The target is a cupin domain-containing protein from Betaproteobacteria, and the sequence shown may be a single domain of it. The binding site consists mostly of loops, with exposed backbone and a mix of nonpolar and charged side chains.

Target sequence: MDQDDSAKPAQITQLVLYTDADGRARFRENPERLEAGSPMVKLGALHSSAGFQFRESPCGYQSAFHCTEHPQWIVVLQGCLEIILQDGTARQFTRGDYFFCADVLPAQASFDPSIHGHRSRQIGDEVLQTLFVRA

Starting minibinder, 65 residues: SYRFSREQLESVLYELENMISQVIYQLEQAARAGDDSAAARAERAELERRLARLLAQYKYYESLR

Backbone model:
């Protein structure tokens, strides 16, 4: 029996894109704890979903600033997705990478793309293929 | 103001129009079902929140068309 298993966290560190108190989209880390199951198959909580959709964007695709209409997981299957924040910083996601997008317009706010939202674009030589899982 | 191309404007408007149409369709189906359960009311409320978020963004970009 491996006595050091309790010293190593059984968790998956997730990236979350969220709407901060100032209305700006930012990334944070979220631990998904794997506290169920067995030593051979450690499991997190079973989460429901509201459906999923595959998407492809051509080389050169880029969006305007926008918020998602509903929180969703985005999983990159092929190519490279770049997420660009209002301060100009960016993160890149390639095959096997994912994040949870919870960047929604605050209730009753007027949309202002100088404050709200994020941009997304395809970079690199491969078309972008993604899986969106609506939470 | 924030800069973007005509192509980006048309793309975001096309995407918003499609999503708005889909949410409106789902709300119409919920109304026709007539289900007054707590679960059905919660689902309708979530659809209405989605629609409000989409319409706010659409209002901004449509004004620039």
């Amino acid at each position: 029996m491996d006595q050091d298993d309790s010293a190593k966290p059984a968790q998956i560190t997730q990236l979350v894109l969220y709407t901060d108190a100032d209305g700006r989209a930012r990334f944070r880390e979220n631990p998904e704890r794997l506290e169920a199951g067995s030593p051979m198959v450690k499991l997190g909580a079973l989460h429901s979903s509201a459906g999923f959709q595959f998407r492809e964007s051509p080389c050169g695709y880029q969006s305007a600033f926008h918020c998602t209409e509903h929180p969703q997981w985005i999983v990159v299957l092929q190519g490279c997705l770049e997420i660009i924040l209002q301060d100009g910083t960016a993160r890149q996601f390639t095959r096997g990478d994912y994040f949870f997008c919870a960047d929604v317009l605050p209730a009753q706010a007027s949309f202002d793309p100088s404050i709200h939202g994020h941009r997304s674009r395809q970079i690199g030589d491969e078309v972008l293929q993604t899986l969106f899982v609506r939470a | 103001s924030y800069r973007f191309s005509r192509e980006q404007l048309e793309s975001v408007l096309y995407e918003l129009e499609n999503m708005i149409s889909q949410v409106i369709y789902q709300l119409e189906q919920a109304a026709r079902a007539g289900d007054d359960s707590a679960a059905a009311r919660a689902e309708r409320a979530e659809l209405e929140r989605r629609l409000a978020r989409l319409l706010a963004q659409y209002k901004y970009y449509e004004s620039l068309r």

Every structure and outcome here reflects how a prediction model sees the interface, and none comes from an experiment. Each step makes one or two swaps in the running best, initially the starting design, and is compared with it. Swapped positions belong to the binder, and the residues they contact belong to the target.

Problem. Y60, in the binder's second helix, rests against target F111 and P113. What does Y to L at position 60 do?

Solution. The variant is less likely to bind, by the model, and is dropped. Leucine keeps P113 but loses F111, and the binder shifts, giving up hydrogen bonds to F65 and H70 while gaining contacts with A64. The smaller side chain probably covers this patch less well.

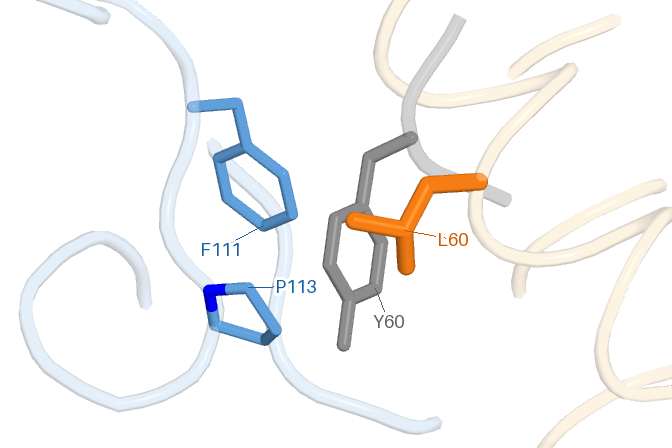
Y to L at position 60 beside target F111 and P113, with the old side chain gray, the new one orange and target residues blue. Here and below, any dashes link polar atoms that lie close in one sampled model; a bond that most other predictions lack is treated as absent in the text.

Problem. In the first helix, V12 touches target A64. In the second, R53 lies against E69, V104 and L105 and hydrogen-bonds to the E69 backbone. What follows from V to A at position 12 with R to F at position 53?

Solution. Binding becomes far less likely, and the model cannot place the binder reliably. Alanine offers less nonpolar surface and phenylalanine cannot replace arginine's hydrogen bond, so either swap could be responsible.

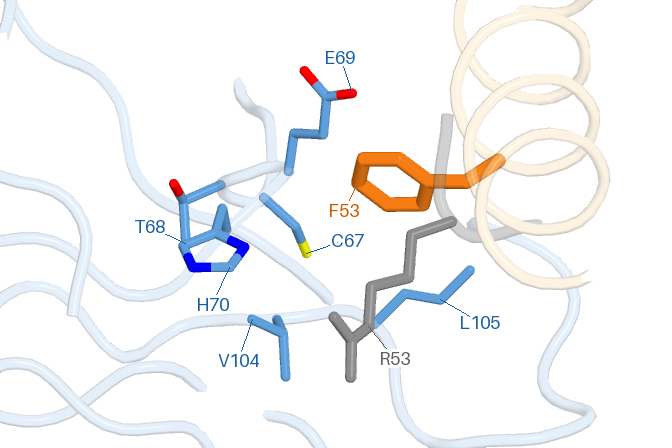
R to F at position 53, with target E69, V104 and L105.

Problem. Q57, in the second helix, touches target C67 and F111 and hydrogen-bonds to the C67 backbone. How does Q to E at position 57 fare?

Solution. By the model, it is much less likely to bind, and no dependable arrangement emerges. Glutamate has nearly the same shape, so the likely cause is losing the amide's hydrogen-bond donor and putting a charge against backbone and an aromatic ring.

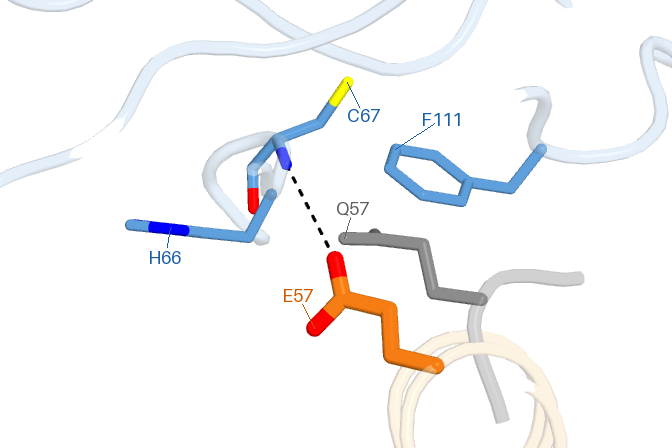
Q to E at position 57, with target H66, C67 and F111.

Problem. A52, in the second helix, makes no consistent contact with the target. What comes of A to Y at position 52?

Solution. The model finds this design more likely to bind, and it becomes the running best. Tyrosine lies against Q108 and hydrogen-bonds to the backbone of Q108 and A109. Reaching a loop that alanine could not apparently outweighs a lost contact between binder Q8 and target Q62.

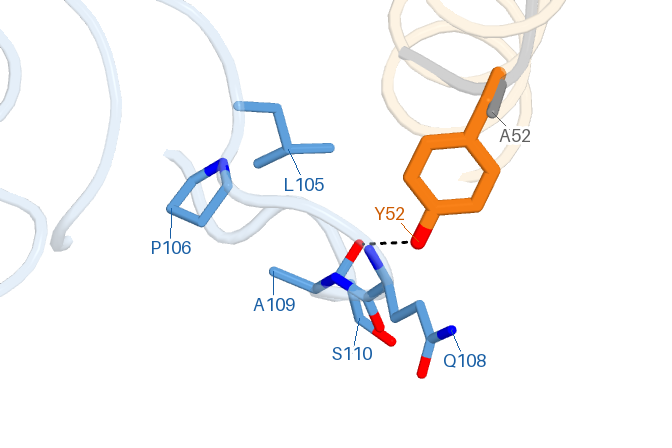
A to Y at position 52, with target Q108 and A109.

Problem. Binder Y60 still sits on target F111 and P113. What about Y to M at position 60?

Solution. Predicted binding is less likely, so tyrosine stays. Methionine touches both partners, so lost contacts do not explain the result. A flexible chain may fit them less snugly than a flat ring.

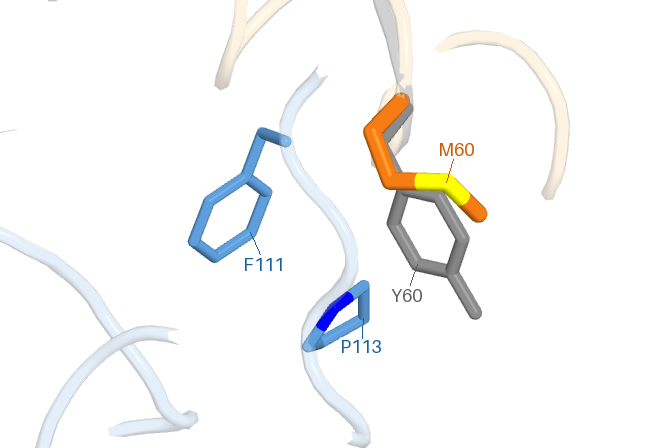
Y to M at position 60, with target F111 and P113.

Problem. R50, in the second helix, lies against target E69 and H70, close to the like charge of target R134. What is the effect of R to L at position 50?

Solution. The swap leaves the design less likely to bind, by the model. Leucine still touches E69 and H70 and removes the repulsion, but it cannot form hydrogen bonds, which probably makes it a poor match for these polar neighbors.

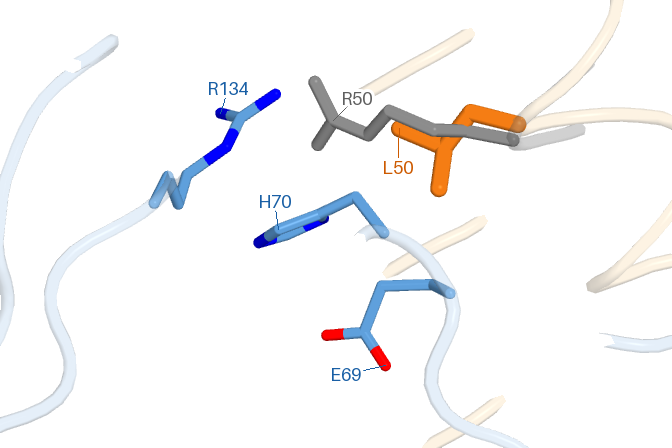
R to L at position 50, with target E69, H70 and R134.

Problem. Binder Y61, late in the second helix, touches target A64 and F111 and hydrogen-bonds to the F65 backbone. How does Y to W at position 61 compare?

Solution. The model rates it less likely to bind. Tryptophan keeps those interactions and adds P113, while binder Q8 gains contacts with Q62 and S63. The contacts do not account for the decline, though the larger ring may fit awkwardly.

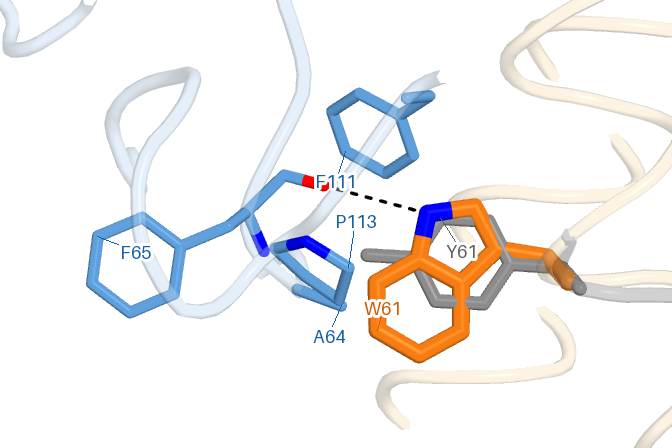
Y to W at position 61, with target A64, F65, F111 and P113.

Problem. In the second helix, A56 grazes target L105, A109 and F111, and Y60 rests on F111 and P113. What happens with A to V at position 56 and Y to F at position 60?

Solution. Together they make binding less likely in the model. Phenylalanine keeps both partners and valine only brushes F111. Binder Q8 gains contacts, but binder Y52 loses its hydrogen bond to Q108. Valine's bulk or the missing hydroxyl could be the cause.

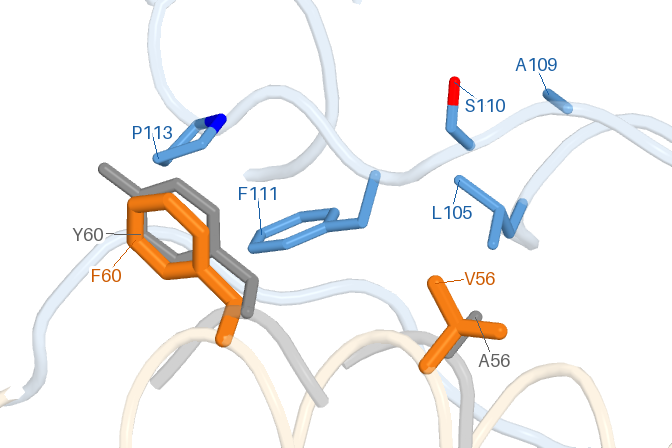
A to V at position 56 and Y to F at position 60, with target L105, A109, F111 and P113.

Problem. E15, in the first helix, now makes only faint contact with the target's Y61. What does E to Y at position 15 bring?

Solution. The variant is far less likely to bind, by the model, which finds no reliable placement for it. So faint a contact does not explain so large a drop. Glutamate's charge may matter near target R55, or the ring may lack room.

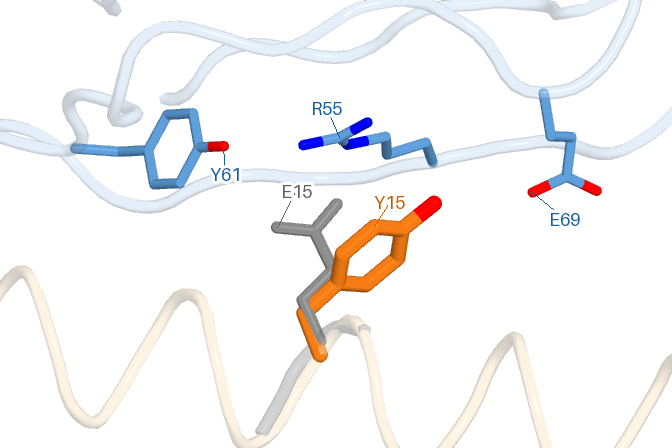
E to Y at position 15, overlaid on the earlier design's pose, with target R55, Y61 and E69.

Problem. Binder V12 touches target A64. What results from V to M at position 12?

Solution. Binding is more likely, by the model, and the swap joins the running best. Methionine keeps A64 and reaches H66, while binder Q8 regains Q62 and a hydrogen bond to the S63 backbone. The longer nonpolar chain seems to seat the first helix better on this loop.

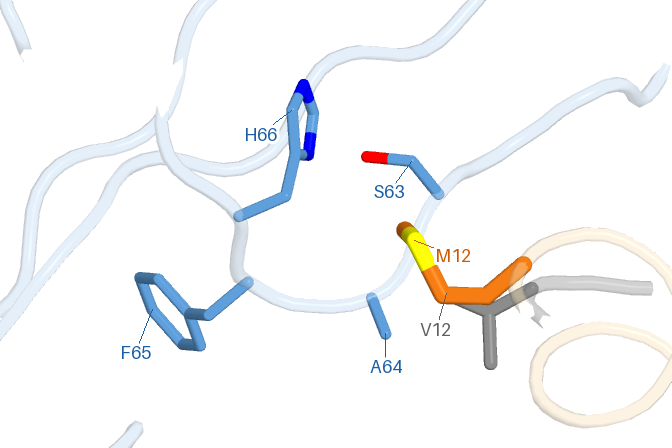
V to M at position 12, with target S63, A64, F65 and H66.

Problem. Q8, in the first helix, touches target Q62 and hydrogen-bonds to the S63 backbone. Binder R50 lies against E69 and H70, near R134. How do Q to I at position 8 and R to Q at position 50 fare?

Solution. The pair is more likely to bind, by the model, and both swaps are carried forward. Isoleucine lies along Q62, S63 and A64, and binder M12 now touches S63 too. Glutamine keeps E69 and H70 and hydrogen-bonds to H70 and R134, plausibly relieving repulsion while staying polar, as leucine could not. Neither swap can be credited alone.

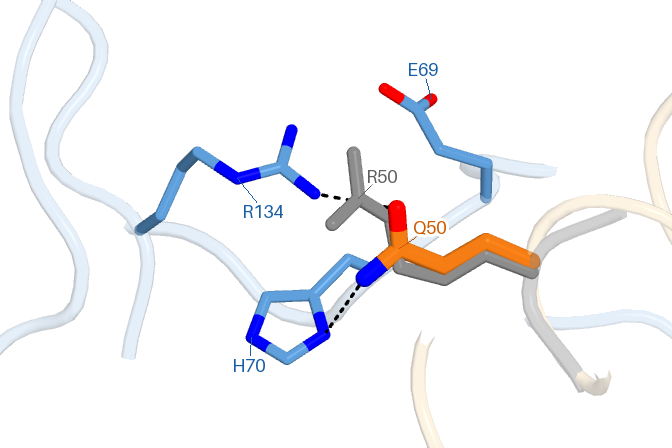
R to Q at position 50, with target E69, H70 and R134.

Problem. E46, in the second helix, touches and hydrogen-bonds to target H70. Binder Y61 contacts A64, F111 and the F65 backbone. What follows from E to T at position 46 with Y to L at position 61?

Solution. The model judges binding much less likely and settles on no clear arrangement. Leucine lacks both the ring and the hydroxyl that tyrosine brings to the target loops, a plausible cause, though threonine may contribute.

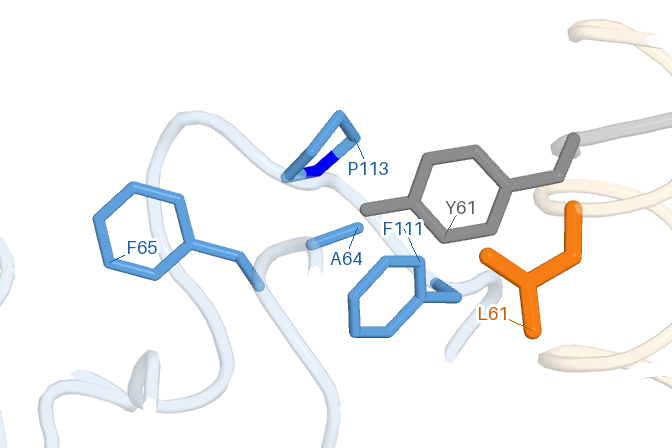
Y to L at position 61, with target A64, F65, F111 and P113.

Problem. Binder M12 covers target S63, A64 and H66, while binder E15 skims the target's R55 and Y61. What do M to R at position 12 and E to L at position 15 do?

Solution. This design is far less likely to bind, by the model, and its placement is uncertain. Adding positive charge and removing negative charge near target R55 may be unfavorable, as may losing methionine's packing. The two effects cannot be separated.

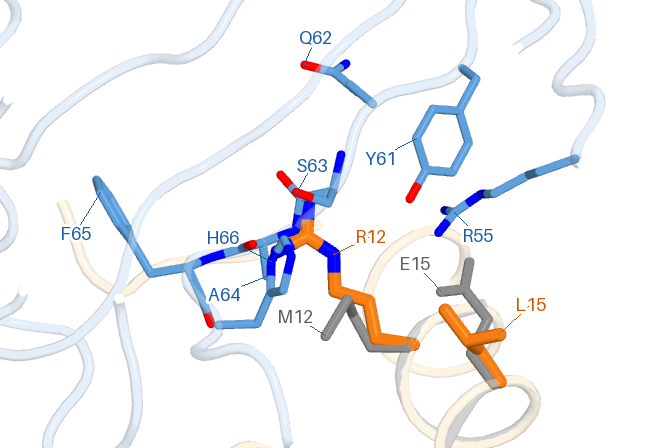
M to R at position 12 and E to L at position 15, overlaid on the earlier design's pose, with target R55, Y61, S63, A64 and H66.

Problem. In the second helix, Q50 touches target E69 and H70 and hydrogen-bonds to H70 and R134, while L54 rests on E69. What comes of Q to N at position 50 with L to R at position 54?

Solution. Predicted binding becomes much less likely. Arginine forms a salt bridge with E69, but asparagine keeps only E69, apparently too short for H70 and R134. The bridge may fail to offset that loss, or arginine may itself fit poorly.

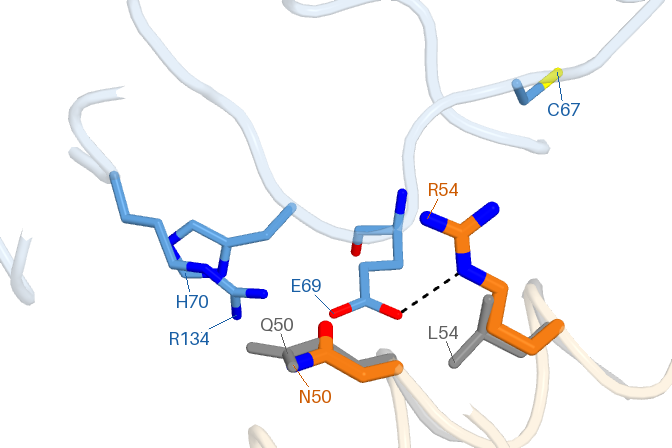
Q to N at position 50 and L to R at position 54, with target E69, H70 and R134.

Problem. F4, in the binder's opening loop, touches target A64. What is the effect of F to Y at position 4?

Solution. The design is about as likely to bind as before, by the model, so the running best stands. Tyrosine keeps A64 and adds a hydrogen bond to the F65 backbone, which may only repay the cost of taking its hydroxyl out of water.

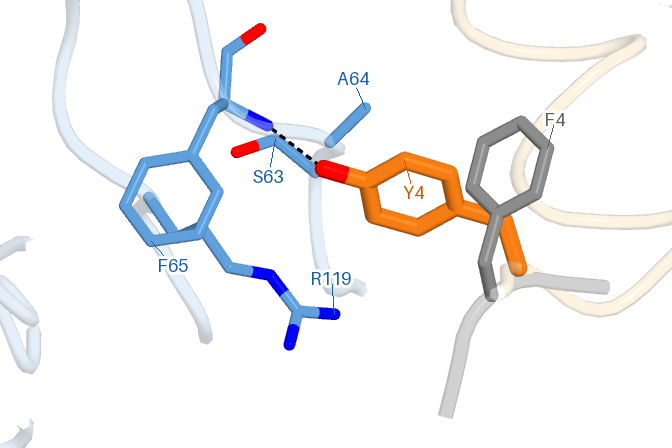
F to Y at position 4, with target A64 and F65.

Problem. M19, in the first helix, grazes target E69. Binder R53 touches E69 and V104 and hydrogen-bonds to the E69 backbone. How do M to R at position 19 and R to V at position 53 compare?

Solution. The model sees this variant as less likely to bind. The new arginine forms a salt bridge with E69. Valine touches E69 and L105 but loses V104 and the hydrogen bond. Binder R49 bonds to the E69 backbone instead, and binder E46 no longer rests on H70. Losing R53 may be the cost, though it is not tested alone.

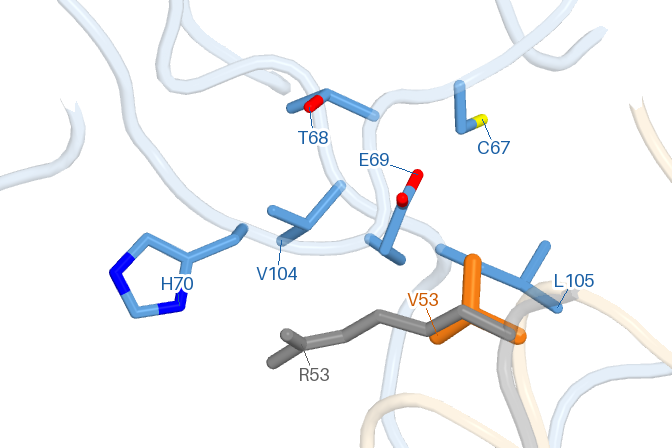
R to V at position 53, with target E69, V104 and L105.

Problem. Binder E46 touches and hydrogen-bonds to target H70. What does E to N at position 46 do?

Solution. By the model, the likelihood of binding is essentially unchanged, and the swap is not kept. Asparagine hardly reaches H70, suggesting that this hydrogen bond is dispensable, perhaps because binder Q50 also holds the histidine.

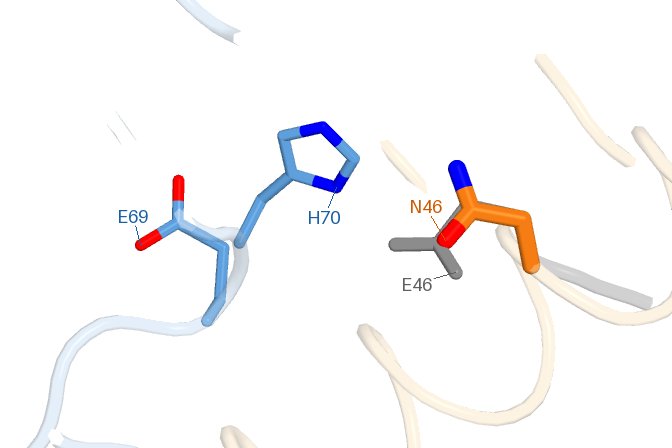
E to N at position 46, with target E69 and H70.

Problem. Binder M12 covers target S63, A64 and H66, and binder Y61 contacts A64, F111 and the F65 backbone. What happens with M to I at position 12 and Y to I at position 61?

Solution. Binding is far less likely, by the model, with no trustworthy placement. Isoleucine has neither methionine's reach nor tyrosine's ring and hydroxyl, so either swap could loosen the hold around A64.

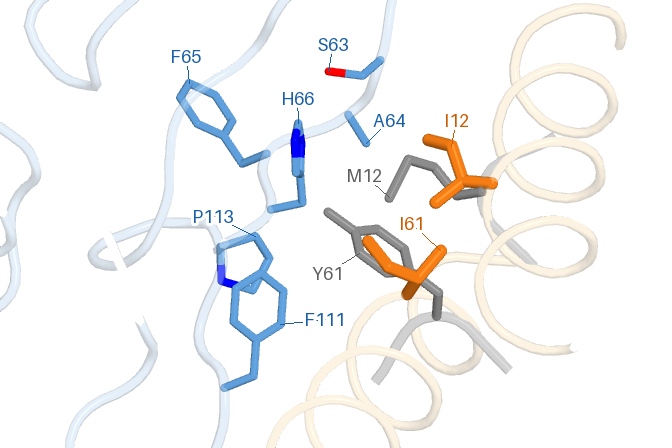
M to I at position 12 and Y to I at position 61, overlaid on the earlier design's pose, with target A64, F65, H66 and F111.

The best design overall combines Q to I at position 8, V to M at position 12, R to Q at position 50 and A to Y at position 52. The model predicts its interface with confidence and finds it far more likely to bind than the start.

Final sequence: SYRFSREILESMLYELENMISQVIYQLEQAARAGDDSAAARAERAELERQLYRLLAQYKYYESLR

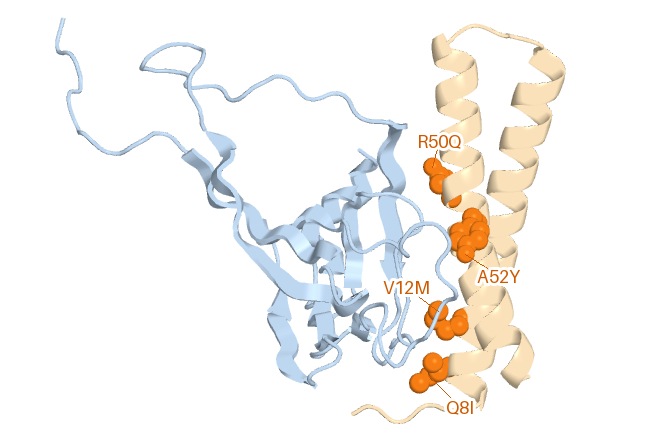
The whole final complex, with the target pale blue, the binder pale orange and side chains that differ from the start as orange spheres.

Against this target, the predictions favor nonpolar side chains along the target loop from Q62 to H66: methionine at binder position 12 and, though tested only in a pair, isoleucine at 8. They favor hydrogen bonds to exposed target backbone, from tyrosine at 52, glutamine at 57, tyrosine at 61 and probably arginine at 53. Tyrosine at 60 suits target F111 and P113, and a long, neutral polar side chain at 50 appears to suit target H70 and R134. Binder positions 4 and 46 tolerate modest changes.

The predictions argue against a negative charge at 57, leucine at 50, tyrosine in place of glutamate at 15, and every replacement tried for the tyrosines at 60 and 61. They also caution against trading existing hydrogen bonds for a salt bridge to target E69, since both designs that gained one were less likely to bind, by the model.